Client: Which surface of the target does this binder cover?

Consultant: Mostly a face and an edge of the beta sheet in a DUF4286 domain-containing protein from a Bacteroidota bacterium. The structures and binding outcomes here are all computed, and none is measured.

Client: The target is: MIIYNTTINVNDDIVDDFINWIKQKYIPKIIDTRLFIEVNLFEVLVEEEMGGITFSLQHSIRSIDDYNEFNEKYFQKFDKMFYDKFTNNYVTFSSILQKVEL

The starting minibinder, 93 residues long, is: MERFRLLDDRFTLSAKNNYRNTALIVKLDFLTAGFEVVVFTDKDDIKEYLDYYPEDVDVDDVGIVIVAKQDDTIFIFVIYKDGSVEQFVFEEQ

Modelled complex:
């Protein structure tokens, strides 16, 4: 199982728009690709200095092959969708993780 | 607690070249993924830490170093004051 985790900090003045847009636009569209098992948004509870609000957007993916397809076919479209909506009001870092069997 | 292997990482557009925000977002991402994370902000500490590794880094330009560790793998993110990032990966065996 693959986790595509995107950590996102958004400026204070767009937080409500961001939450609503994730729920109403982003998640439905990314689920429609049929590459994701689920997508969940979490607030990262930090008391520190960055300003804004930090979220974790966690995408569950069945396999590395489905991630590679997302990366080839869809990533740029979704990246542009974020940029077009929230230009210069966010910063993200993503990690792509595979569950390790112990 | 489940363990995860890092397969890939990526940055996207930032609202500004603020290296402190970049460092914090990297730190938080790895912490939520269950990695051990160490942050170096002092230039002397950064130099002392990086001198242990063979990579040639100009510490005068470095703002923050993030070290994420899981098992025998060490990820080092050198976050420069201009907002650019270098990544190094080492395995302890």
């Amino acid at each position: 199982m693959i986790i595509y985790n995107t950590t996102i900090n958004v400026n204070d003045d767009i937080v409500d728009d961001f939450i609503n847009w994730i729920k109403q636009k982003y998640i439905p569209k990314i689920i429609d690709t049929r590459l994701f098992i689920e997508v969940n948004l979490f607030e990262v509870l930090v008391e520190e200095e960055m300003g804004g609000i930090t979220f974790s957007l966690q995408h569950s993916i069945r396999s590395i092959d489905d991630y590679n397809e997302f990366n080839e076919k869809y990533f740029q479209k979704f990246d542009k969708m974020f940029y077009d909506k929230f230009t210069n009001n966010y910063v993200t870092f993503s990690s792509i993780l595979q569950k390790v069997e112990l | 607690m489940e363990r995860f292997r890092l397969l890939d990482d990526r940055f996207t557009l930032s609202a500004k070249n603020n290296y402190r925000n970049t460092a914090l977002i990297v730190k938080l991402d790895f912490l939520t993924a269950g990695f051990e994370v160490v942050v170096f902000t002092d230039k002397d500490d950064i130099k002392e830490y990086l001198d242990y590794y063979p990579e040639d880094v100009d510490v005068d330009d470095v703002g923050i170093v993030i070290v994420a560790k899981q098992d025998d793998t060490i990820f080092i993110f050198v976050i420069y004051k201009d907002g650019s990032v270098e990544q190094f990966v080492f395995e302890e065996q």

After R10Y and N21S, how well does it bind?

Consultant: Probably about as well as before, so the start remains the current lead. Binder Tyr10 trades hydrogen bonds to target Tyr67 and Asn71 for one to target Tyr4, and keeps its backbone pairing. Binder Ser21 only grazes target Met50, where asparagine packs. Gains and losses may cancel.

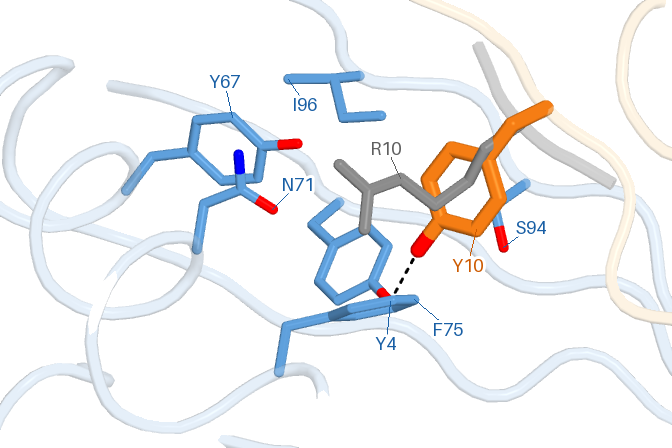
R10Y near target Tyr4, Tyr67, Asn71 and Phe75, with the old side chain gray, the new one orange and target residues blue. Each close-up shows one of several predicted models, with close polar atoms joined by dashes; the text counts only contacts that most of the models share.

Client: How would binding shift with I25V and D29N?

Consultant: It would probably strengthen greatly, and this variant becomes the current lead. Binder Val25 sits in a helix lying against target Thr7, Asn9 and Phe93, and adds Ile8 and Val91. Binder Asn29 keeps hydrogen bonds to target Thr7 and Ser95 and now bonds to the backbone of Asn5 and Phe93. An amide can donate hydrogen bonds and is easier to bury than a charged aspartate, which may help, though neither mutation is isolated.

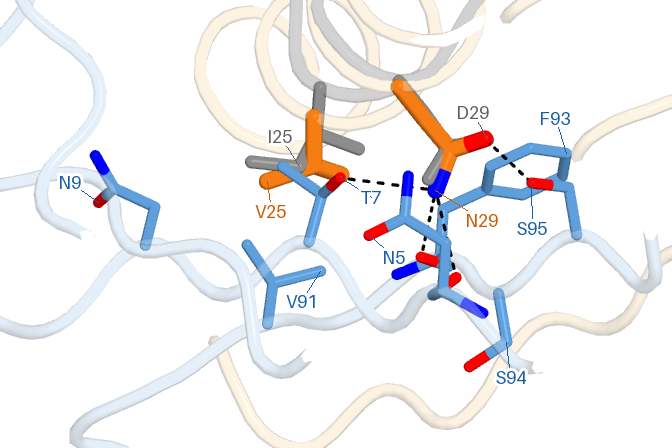
I25V and D29N near target Asn5, Thr7, Phe93 and Ser95.

Client: Would L6N and L28F leave it binding any differently from the current lead?

Consultant: Yes, far more weakly by prediction, with no reliable docked arrangement. In the lead, binder Leu6 rests on target Ser95 and Leu97, and binder Leu28 on target Val44, Val46 and Thr54. Asparagine may give up hydrophobic contact, or phenylalanine may crowd its site.

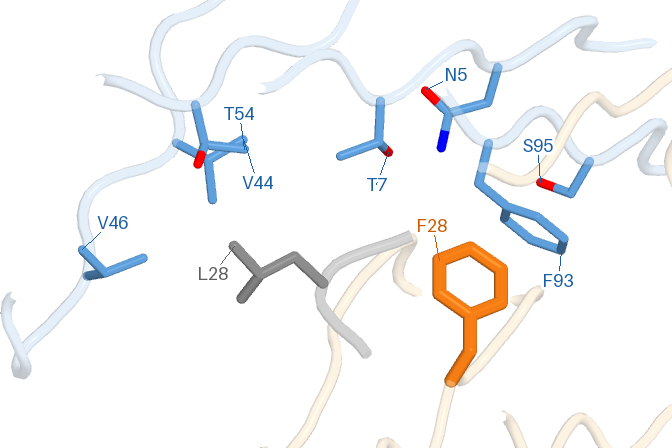
L28F laid onto the earlier design's pose, near target Val44, Val46 and Thr54.

Client: Would you keep a variant with V25P and N29D?

Consultant: Drop it; predicted binding suffers badly, and the binder's placement becomes uncertain. Proline can distort the helix where binder Val25 meets the sheet, and aspartate removes the donor group of binder Asn29. The start docks with Asp29, so I suspect proline adds damage of its own.

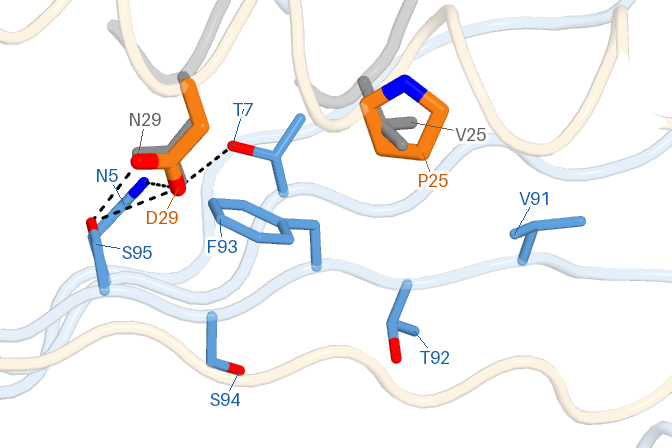
N29D and V25P near target Asn5, Thr7, Phe93 and Ser95.

Client: Does the variant with K16L and T32I lose affinity?

Consultant: No, it is predicted to gain affinity, and it becomes the current lead. Binder Leu16, in a loop, brushes target Asn88, where lysine has no steady contact. Binder Ile32 extends threonine's light touch on target Asn5 to Thr7, Val44, Ser56 and Gln58. The backbone of binder Val25 also gains a hydrogen bond to target Thr7. The helix may sit more snugly, but these changes only partly explain the gain.

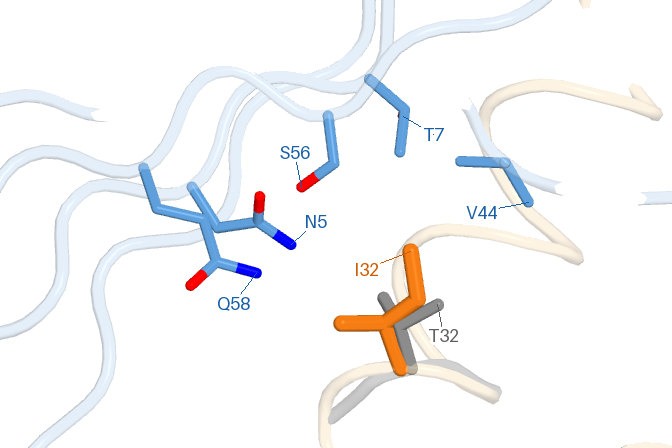
T32I near target Asn5, Thr7, Val44, Ser56 and Gln58.

Client: How well does it bind after R10M and N21S?

Consultant: Probably less well. Methionine cannot replace the hydrogen bonds from binder Arg10 to target Tyr67 and Asn71, and binder Ser21 loses asparagine's bond to target Asn9. Ser21 appears tolerated in the first variant, but the start has no such bond to lose.

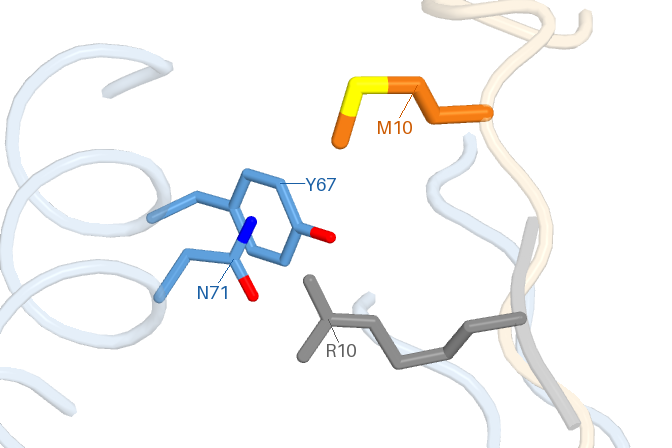
R10M near target Tyr67 and Asn71, with the old binder laid onto the new pose.

Client: What would L7M and L24F do to binding?

Consultant: It would likely weaken sharply. Binder Met7 keeps its backbone bond to target Ile96 and adds packing on Leu97. Binder Phe24 reaches beyond target Met50 to Glu48 and Thr54, while binder Val25 loses its bond to target Thr7. The ring may nudge the helix out of place despite touching more.

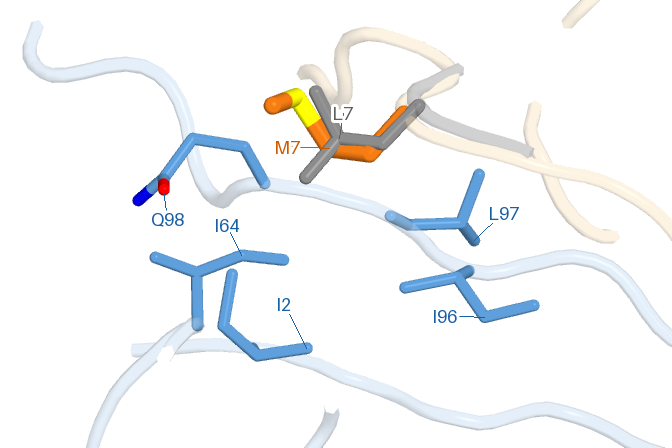
L7M near target Ile96, Leu97 and Gln98.

Client: Would L24R and F77W make any difference?

Consultant: Yes, the variant is expected to bind much more weakly. Binder Arg24 adds a salt bridge to target Glu48 and a hydrogen bond to the backbone of Gly51. Binder Trp77 packs on target Phe93 as phenylalanine does. Yet the Val25 bond goes again, and binder Thr12 loses target Asp79 and Tyr90. Either larger side chain could disturb the fit.

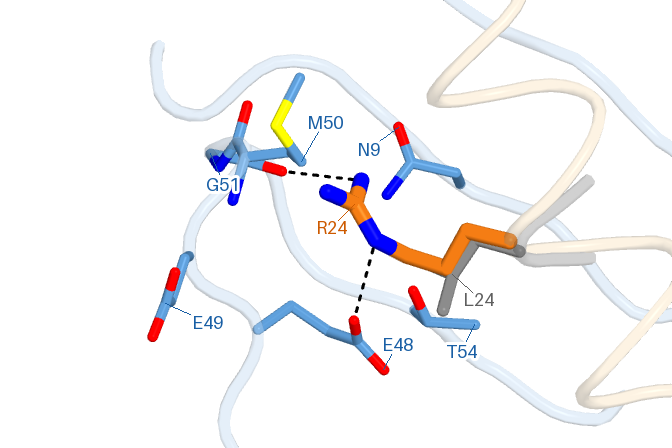
L24R near target Glu48, Met50 and Gly51.

Client: Keep or drop L7K with N29Q?

Consultant: Drop it; predicted binding falls steeply, and no dependable pose emerges. Lysine puts a charge where binder Leu7 packs on target Ile96. Glutamine keeps the amide of binder Asn29 but extends it by one carbon, perhaps too far for the same hydrogen bonds.

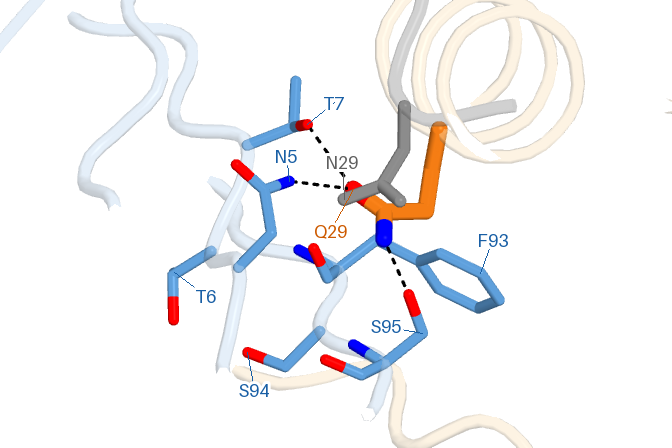
N29Q near target Asn5, Thr7, Phe93 and Ser95.

Client: Do S14G and L28V cost affinity?

Consultant: Yes, modelled affinity drops. Binder Gly14 keeps a backbone bond to target Asn88 but loses serine's contacts with Tyr90. Binder Val28 keeps target Val44 and gains Thr7, but no longer reaches Val46 or Thr54. A looser strand or an underfilled hydrophobic patch could be responsible.

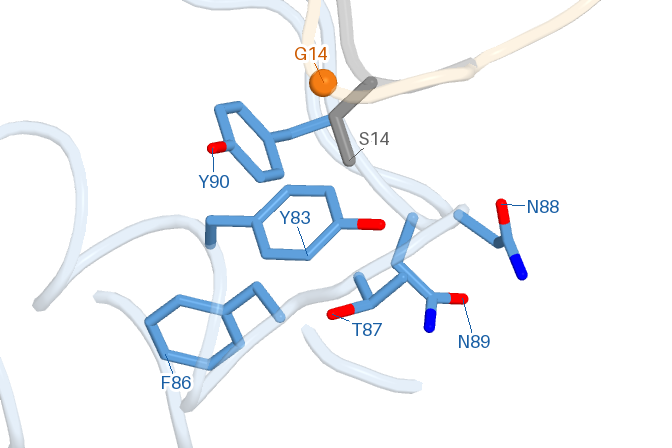
S14G near target Asn88 and Tyr90.

Client: And how does it bind after R3K and A15G?

Consultant: Probably better, making this the current lead. Binder Lys3 keeps its backbone bond to target Val100 but sheds arginine's packing there and on Leu102. Binder Gly15 gives up a backbone bond to target Tyr90, which binder Leu16 now makes, while binder Leu7 gains target Ile2 and Leu97. Glycine's flexibility may let the chain settle differently along the sheet edge, though the contacts leave the cause open.

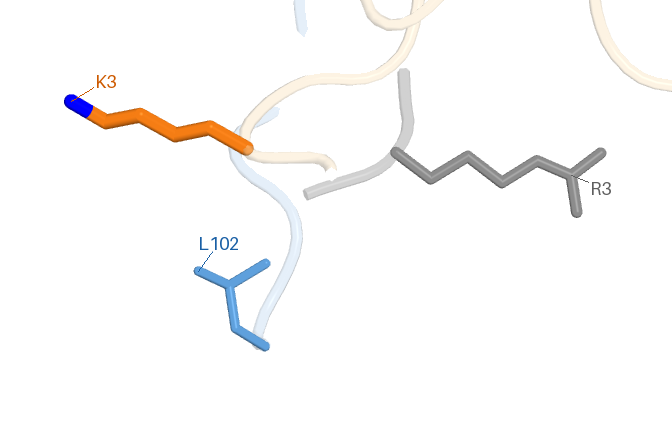
R3K near target Leu102, with the old binder laid onto the new pose.

Client: How would binding respond to F4Y and D9I?

Consultant: It would likely weaken. Binder Tyr4 covers target Ile3, Leu97 and Lys99 just as phenylalanine does. Binder Ile9 packs on target Phe93, where aspartate has no steady contact, but binder Phe11 loses target Ser95 and binder Thr12 loses target Phe75. The new packing may pull this loop out of position.

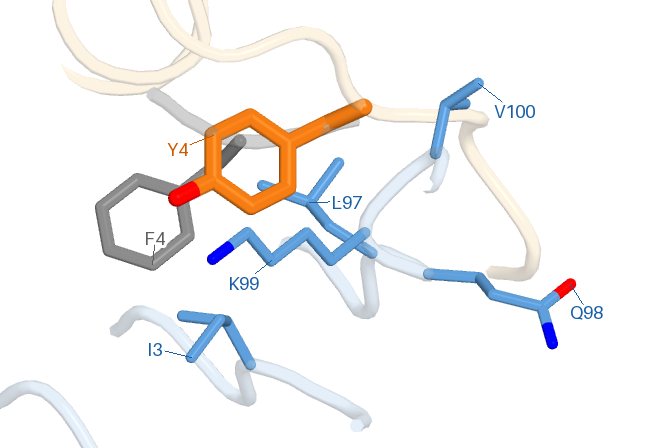
F4Y near target Ile3, Leu97 and Lys99, with the old binder laid onto the new pose.

Client: Would F4Y with N21A bind any differently from the current lead?

Consultant: Yes, far more weakly, the prediction says. Binder Tyr4 loses target Ile3, binder Ala21 only skims target Asn9 where asparagine packs, and binder Thr12 loses its backbone bond to target Ser94. Alanine may be too short to support this end of the helix.

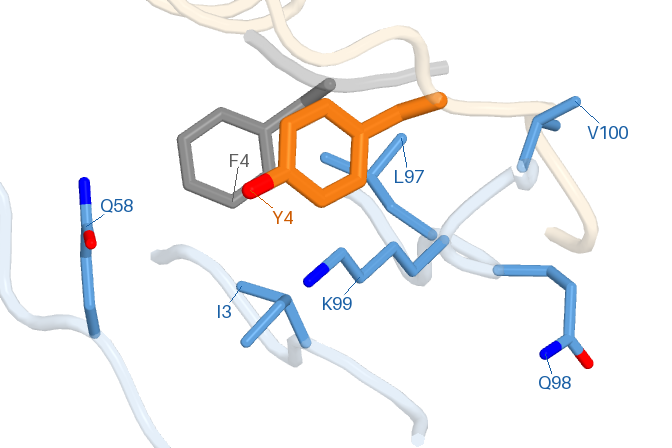
F4Y near target Ile3, Leu97 and Lys99.

Client: Would you keep E2T with F4Y?

Consultant: Drop it; computed binding is much poorer. Binder Thr2 packs on target Lys99, where glutamate has no steady contact in the lead, and binder Tyr4 keeps the ring's partners. Binder Leu7, Phe11 and Thr12 each lose a contact, but that hardly accounts for so large a fall.

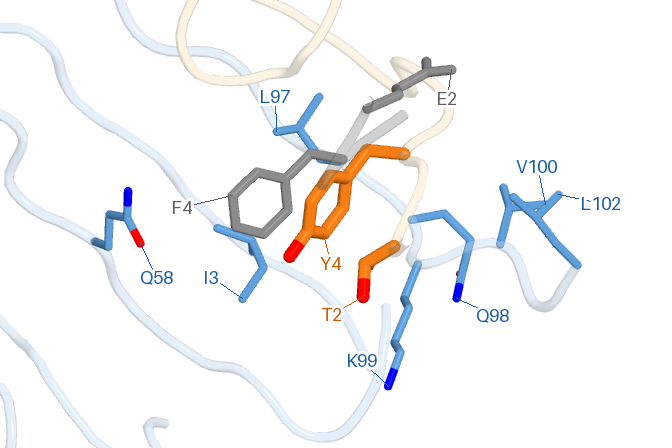
F4Y and E2T near target Ile3, Leu97 and Lys99.

Client: Is affinity lost with F4Q and S14N?

Consultant: Yes, a great deal by prediction. Binder Gln4 holds none of the ring's contacts with target Ile3, Leu97 and Lys99. Binder Asn14 keeps its backbone pairing with target Thr92 but loses serine's hydrogen bond to Asp79. Losing either the ring's hydrophobic surface or the hydroxyl could matter.

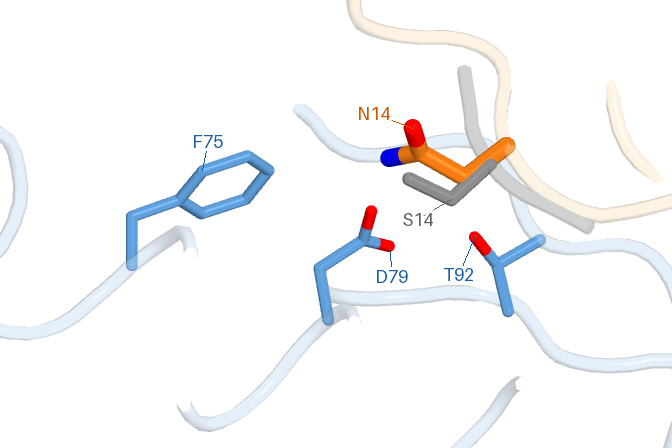
S14N near target Phe75, Asp79 and Thr92.

Client: How well does it bind with F4Y and L16K?

Consultant: Probably about as well as before, and the current lead stays. Binder Tyr4 retains the ring's contacts, and binder Lys16 pairs with target Tyr90 through its backbone, as leucine does. This suggests tyrosine is tolerable, and that the other Tyr4 variants suffer from their partner mutations or the combination.

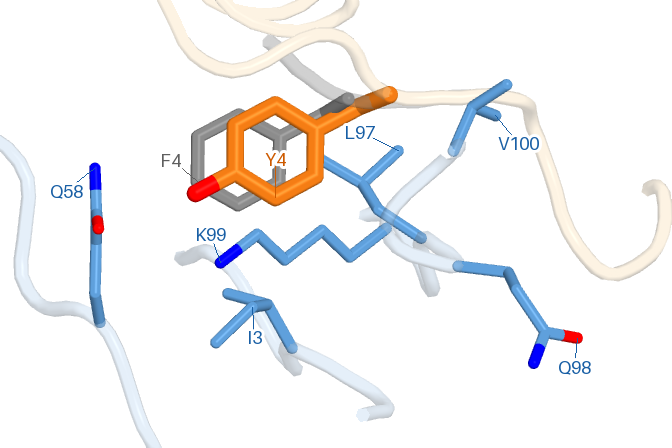
F4Y near target Ile3, Leu97 and Lys99.

Client: How would R10K and T22P shift binding?

Consultant: It would likely weaken greatly. Binder Lys10 keeps target Tyr67 and gains Ile96, but loses arginine's hydrogen bond to Asn68. Binder Pro22 grazes target Val91 as threonine does, yet binder Leu16, Asn17 and Asn21 lose their hold on target Tyr90, Val91 and Asn9, respectively. Proline may be distorting the nearby helix and loop.

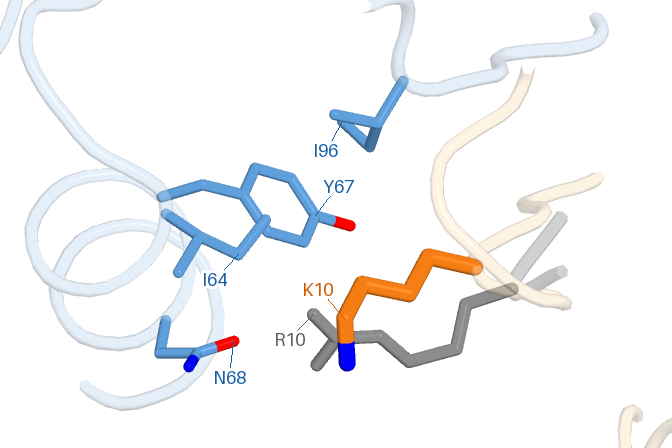
R10K near target Tyr67, Asn68 and Ile96.

Client: Which design comes out best overall?

Consultant: The one carrying R3K, A15G, K16L, I25V, D29N and T32I. It is predicted to bind far better than the start, with a confidently modelled interface.

Its sequence is: MEKFRLLDDRFTLSGLNNYRNTALVVKLNFLIAGFEVVVFTDKDDIKEYLDYYPEDVDVDDVGIVIVAKQDDTIFIFVIYKDGSVEQFVFEEQ

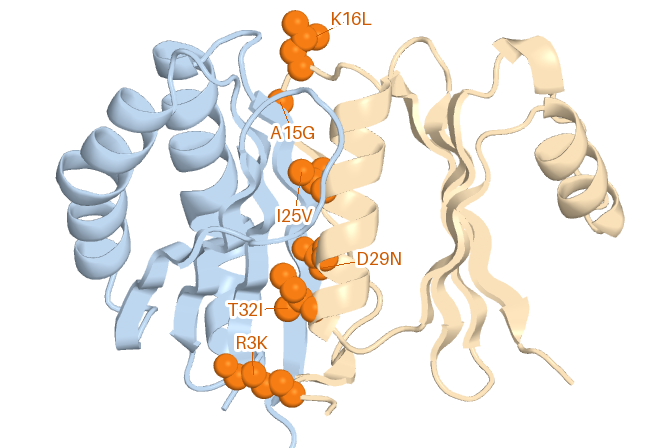
The whole final complex, with the target pale blue, the binder pale orange and side chains that differ from the start as orange spheres.

Client: So what does this target want from a binder?

Consultant: The predictions favor backbone pairing along the target's edge from Tyr90 to Val100, with a helix across the sheet face. On that helix, they favor a compact hydrophobic residue at binder position 25 and asparagine at 29, bonding to target Asn5, Thr7, Phe93 and Ser95. Asn21, Leu24, Leu28 and Ile32 complete the binder's preferred helix surface, while its Phe11, Leu13, Val26, Phe30 and Phe77 surround target Phe93.

Along the edge, they favor an aromatic ring at binder position 4, leucine at 7, a hydrogen-bonding side chain such as arginine at 10, and serine at 14 facing target Asp79. They disfavor helix prolines, bulkier residues at 24, resizing Leu28 and lengthening Asn29. Because the mutations come in pairs, each preference is an inference, and an added contact alone is a poor guide to predicted binding.